# An antibody Fv against a barstar-domain protein

The starting design is an antibody Fv docked on a barstar domain-containing protein from Micromonosporaceae. Nothing here was assayed: structures and binding effects are all model predictions.

Target (possibly one domain of the protein): MREAGTVNVVIDGRFILDEADLHRRLAGALGYGPYYCHDLDDLGRRLASGDPRPLQLVWIYAASLRLALGLELYDRYVRTLEEIEATDVGRDWNERFIFRVFE

Starting design: VH: EVQLVESGGGVVQPGRSLRLSCAASGFTIGRSEMHWVRQAPGRGLEWVAVIMRFGSETHYVDSVKGRFTISRDNSKNTLYLQMNSLRAEDTAVYFCASFTAFSQTPFAYWGQGTLVTVSS VL: DIQMTQSPSSLSASVGDRVTITCRASQSTFSFINWYQQKPGKAPNLLIFANSMLQSGVPSRFSGSGSGTEFTLTISSLQPEDFAAYYCLQAVSDQSTFGQGTRLEIK

H: and L: mark the binder's heavy and light chains, each numbered sequentially. Unprefixed residues belong to the target.

CDR-H3 lies along the target's C-terminal strand, where H:Q104 hydrogen-bonds to the backbone of F99 and V101. H:R31 and H:R53 form salt bridges with the helix residues D75 and E82. The light chain covers F102 and W93, and L:D94 pairs with R96.

## H:M52K + H:F102Y

For H:M52K + H:F102Y, the model expects binding to rise. H:52, in CDR-H2, makes no steady contact as either residue. In CDR-H3, tyrosine keeps phenylalanine's packing against R66 and L71 and its backbone hydrogen bond to Y74. No new contact explains the gain. Both changes carry forward.

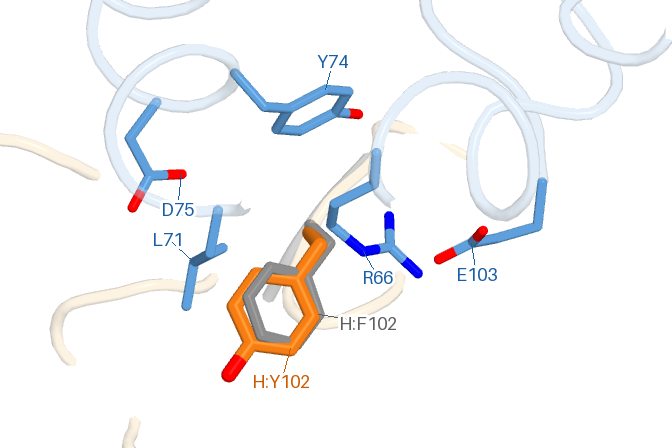
H:F102Y near R66, L71 and Y74, with the old side chain gray, the new one orange and target residues blue. The close-ups each come from a single predicted structure, whose polar contacts are dashed; the discussion ignores those that don't recur across predictions.

## H:F54Y + L:F30Y + L:F49W

In the H:F54Y + L:F30Y + L:F49W variant, the predicted hold on the target is much weaker. H:Y54 still rests on R79. L:Y30, in CDR-L1, keeps Q56 and W93 but loses I98, while framework L:W49 adds E103 to its F102 contact. The larger rings may fit poorly, though these modest differences hardly explain the drop.

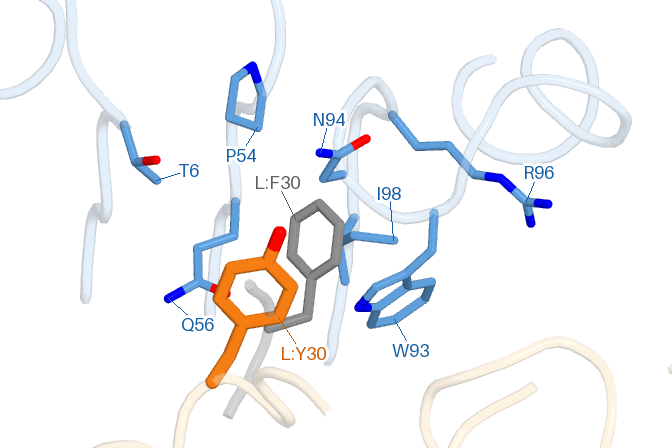
L:F30Y beside Q56, W93 and I98.

## H:R31S + H:F54Y

Should H:R31S + H:F54Y be made, recognition of the target is predicted to improve. Serine gives up CDR-H1's salt bridge with D75, but H:Y54 now hydrogen-bonds to that aspartate and H:R53 pairs with it. Tyrosine made no such bond in the previous design, so removing the arginine may free D75 for these partners. Both changes are kept.

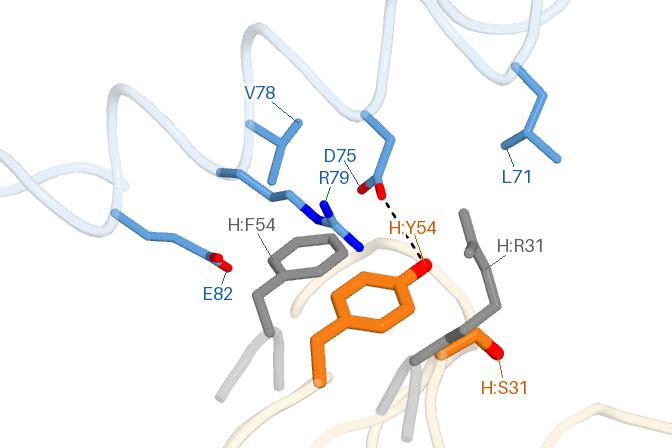
H:F54Y and H:R31S near D75, R79 and E82.

## H:T100S + H:Q104N + H:P106Q

For H:T100S + H:Q104N + H:P106Q, the model expects binding to fall sharply against the best design so far. Glutamine bonded to E82 and the V101 backbone, whereas asparagine, one methylene shorter, only grazes A63 and R66. H:S100 loosens from E103, and H:Q106 loses proline's light touch on F102. CDR-H3 seems to lose its anchorage.

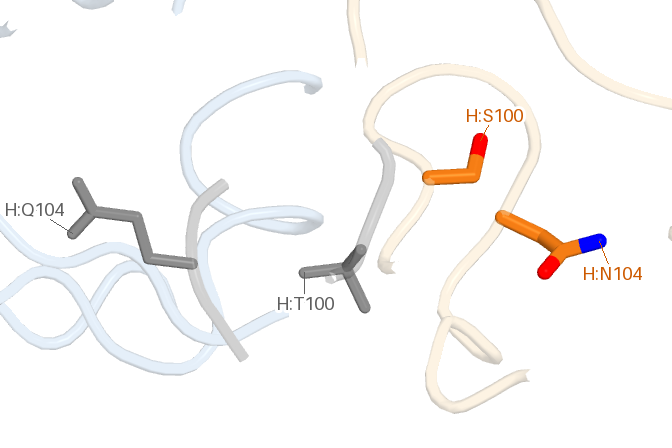
H:Q104N and H:T100S, with the old and new binders superimposed.

## H:Q104N + H:P106Q + L:M53I

In the H:Q104N + H:P106Q + L:M53I variant, the modelled hold is far weaker. The pose shifts, H:N104 again lacks glutamine's bonds, and H:Q106 merely brushes E103. In CDR-L2, isoleucine keeps methionine's contact with I60 but loses Y61. Retaining H:T100 does not rescue the altered loop.

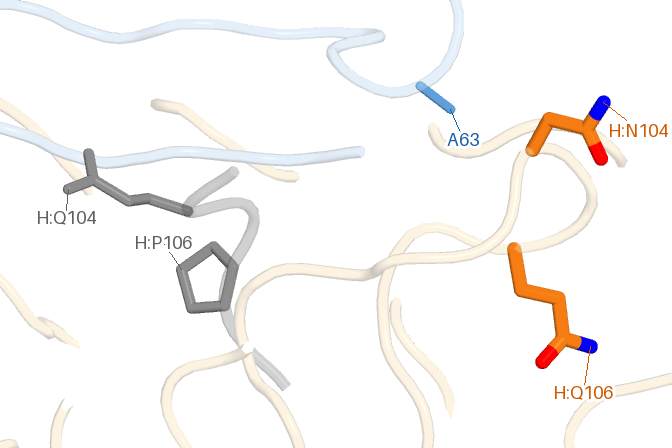
H:Q104N and H:P106Q near A63, with the old and new binders superimposed.

## H:A101P + L:F30S + L:V92L

Should H:A101P + L:F30S + L:V92L be made, predicted recognition improves. L:S30 trades the ring's packing on W93 and I98 for a backbone hydrogen bond to Q56. L:L92 loses valine's grip on W93 and R100, while nearby L:S93 and L:D94 gain E85 and V89. H:P101, like alanine, only skims R66 and E103, but may stiffen CDR-H3. No single change can be credited, and all three carry forward.

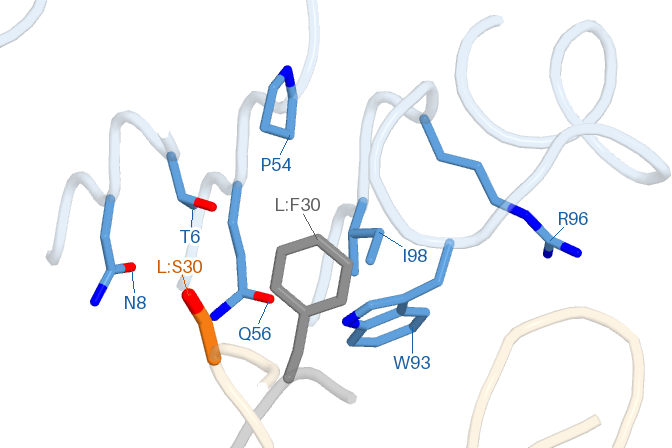
L:F30S beside Q56, W93 and I98.

## H:A108E + L:A91V

For H:A108E + L:A91V, the model expects binding to drop steeply. H:108 has no steady contact before or after. L:V91 gains a backbone hydrogen bond to R100, but the L:D94–R96 salt bridge and H:P106's packing on F102 disappear. The branched valine may displace its neighbours.

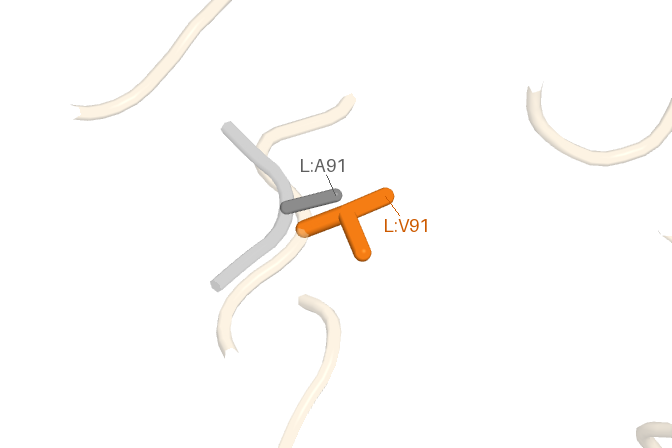
L:A91V in close-up.

## H:S56G + H:T105S

In the H:S56G + H:T105S variant, the predicted hold is much weaker. H:56 makes no steady contact either way. Threonine at H:105 hydrogen-bonded to the E103 backbone, while serine barely reaches the strand, and H:R53 loses D75. Threonine's methyl group may help seat the loop.

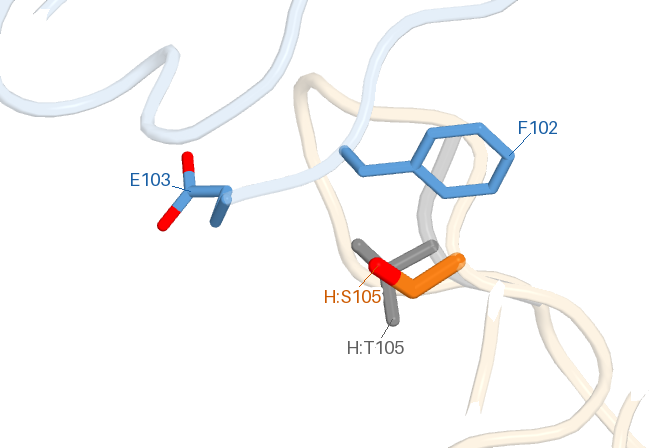
H:T105S beside F102 and E103.

## H:R53K + H:T100S + H:S103E

Should H:R53K + H:T100S + H:S103E be made, predicted recognition deteriorates severely. No reliable pose emerges, so the new contacts are unknown. Arginine had bridged D75 and E82, which lysine's smaller charged group may not manage. H:T100 and H:S103 both met E103, which could repel an incoming glutamate.

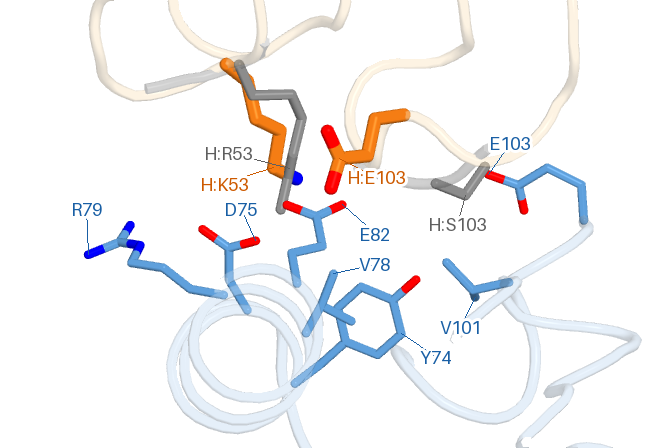
H:S103E and H:R53K overlaid on the earlier pose, near D75, E82, V101 and E103.

## H:T105I + L:S30P

For H:T105I + L:S30P, the model expects binding to fall sharply, and it cannot place the binder confidently. Isoleucine has no hydroxyl to offer the E103 backbone. Proline restricts the backbone and lacks an amide hydrogen, so it may disrupt the bond to Q56.

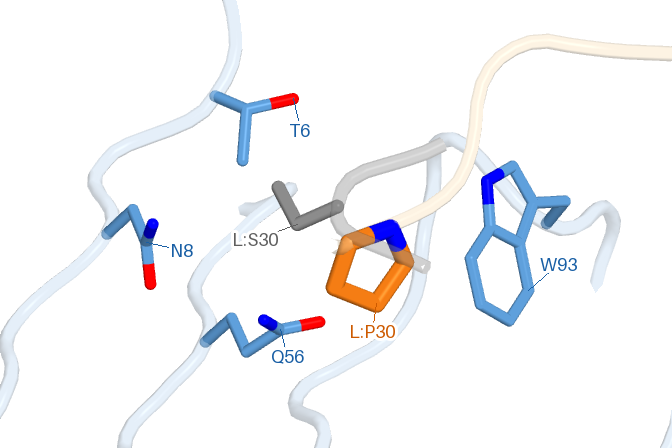
L:S30P overlaid on the earlier pose, near Q56 and W93.

## H:T105S + H:P106Q + L:A91V

In the H:T105S + H:P106Q + L:A91V variant, the computed hold is far weaker. The pose moves, and the two heavy-chain positions lose E103 and F102 respectively. L:V91 packs against R100 and bonds to it through the backbone, apparently too little to offset the loosened CDR-H3.

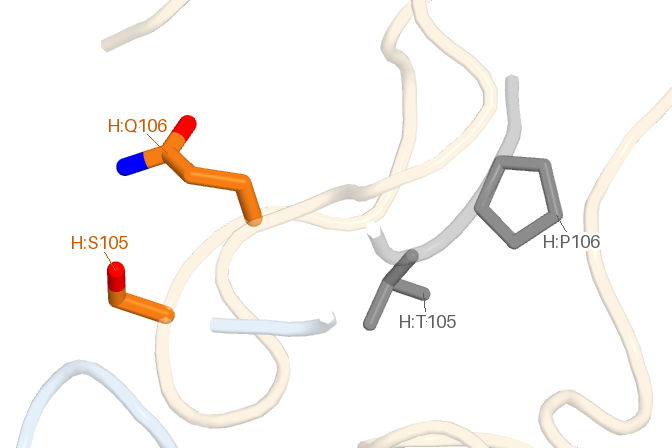
H:T105S and H:P106Q, with the old and new binders superimposed.

## H:I29V + H:T105S

Should H:I29V + H:T105S be made, recognition is expected to deteriorate greatly. H:29, in CDR-H1, has no steady contact as either residue, so any effect is probably indirect. H:S105 lets go of E103, the pose shifts, and contacts with D75 and L71 are lost.

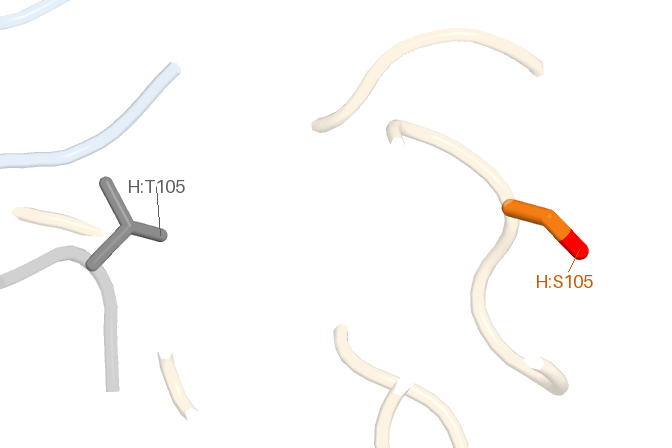
H:T105S, with the old and new binders superimposed.

## H:T105S + L:F32N

For H:T105S + L:F32N, the model expects binding to fall steeply. Here serine keeps the bond to E103 and adds a backbone bond with V101, so losing the E103 bond cannot explain every H:T105S result. L:F32 covered Q56, V58 and F102, whereas the small, polar asparagine makes only glancing contacts. Uncovering this largely hydrophobic patch is a likely cost.

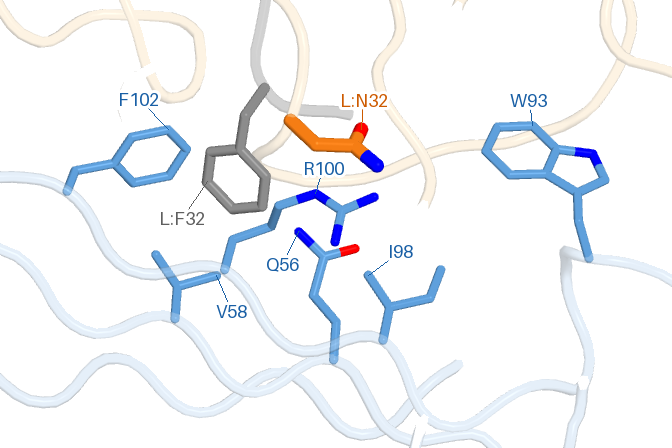
L:F32N beside Q56, V58 and F102.

## H:E57V + H:Q104N + H:P106Q

In the H:E57V + H:Q104N + H:P106Q variant, the predicted hold is much weaker. H:V57 loses glutamate's faint contact with A86 and V89. The pose shifts, H:N104 loses the bonds to E82, R100 and V101, and H:Q106 only brushes F102. H:Q104N always comes with H:P106Q, so their effects cannot be separated.

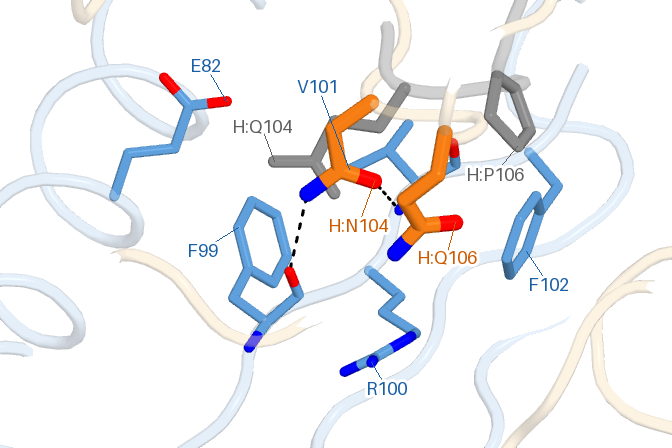
H:Q104N and H:P106Q near E82, R100, V101 and F102.

## H:R53G + L:A50G

Should H:R53G + L:A50G be made, modelled recognition worsens greatly. Glycine at H:53 removes the salt bridges to D75 and E82, and at L:50 it removes the methyl group that rested on F102. Both losses plausibly matter, as may the added flexibility.

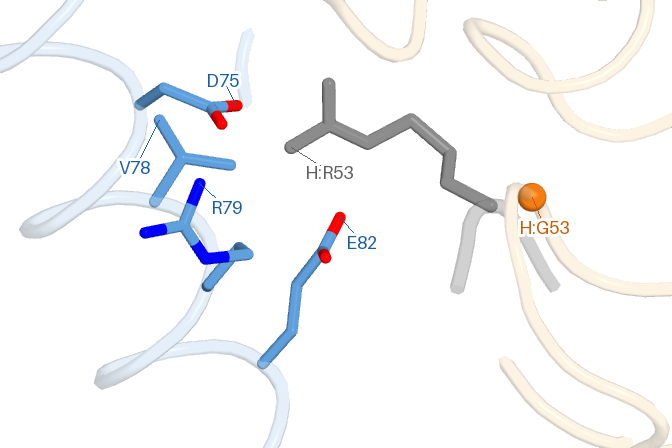
H:R53G beside D75, R79 and E82.

## H:E57F + L:S28Y

For H:E57F + L:S28Y, the model expects binding to drop sharply. H:F57 loses the slight contact with A86 and V89. L:Y28 lies against R2 and W93, replacing serine's backbone hydrogen bond to W93, and the L:D94–R96 salt bridge disappears. The bulkier ring may disturb the fit along this edge.

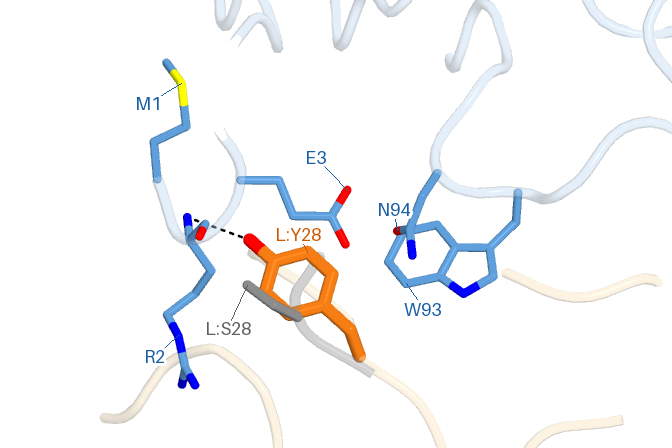
L:S28Y beside R2 and W93.

## H:T105A + L:D94Y

In the H:T105A + L:D94Y variant, the predicted hold is far weaker, and no dependable pose is found. Alanine cannot supply threonine's side-chain bond to E103. In CDR-L3, aspartate touched V89 and paired with R96, and neutral tyrosine cannot form that salt bridge.

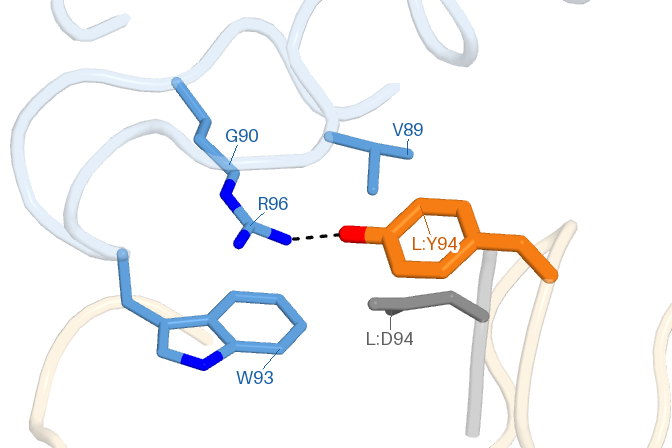
L:D94Y overlaid on the earlier pose, near V89, W93 and R96.

## The best design

The best design combines H:R31S + H:M52K + H:F54Y + H:A101P + H:F102Y + L:F30S + L:V92L. It is predicted to bind far better than the start, with a confidently modelled interface.

Its sequence: VH: EVQLVESGGGVVQPGRSLRLSCAASGFTIGSSEMHWVRQAPGRGLEWVAVIKRYGSETHYVDSVKGRFTISRDNSKNTLYLQMNSLRAEDTAVYFCASFTPYSQTPFAYWGQGTLVTVSS VL: DIQMTQSPSSLSASVGDRVTITCRASQSTSSFINWYQQKPGKAPNLLIFANSMLQSGVPSRFSGSGSGTEFTLTISSLQPEDFAAYYCLQALSDQSTFGQGTRLEIK

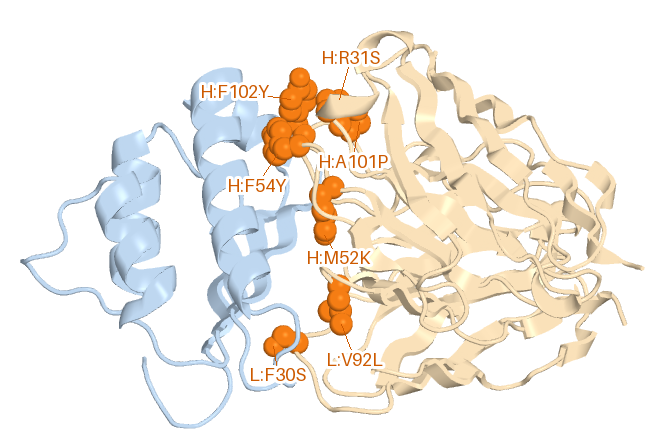
The final complex, with the target pale blue, the binder pale orange and changed side chains as orange spheres.

## What the target wants

Changes were always made in groups, so preferences at single positions are inferences.

The predictions favor a CDR-H3 fitted closely to the R100–E103 stretch. That means a glutamine long enough to bond to both E82 and V101 at H:104, threonines at H:100 and H:105, a small hydroxyl side chain at H:103 and proline at H:106. The aromatic H:Y102 leans on L71 and D75.

On the acidic helix, they favor arginine at H:53 spanning D75 and E82, with tyrosine at H:54 and serine at H:31. On the light chain, they favor phenylalanines at L:32 and L:49 and alanine at L:50 around F102, serines at L:28 and L:30, and aspartate at L:94 facing R96.

The predictions argue against shortening H:104, replacing H:T105, putting an acid beside E103, removing the charge at H:53 or L:94, and adding bulk at L:28 or L:91. An extra local contact is a poor guide when the rest of the interface loosens.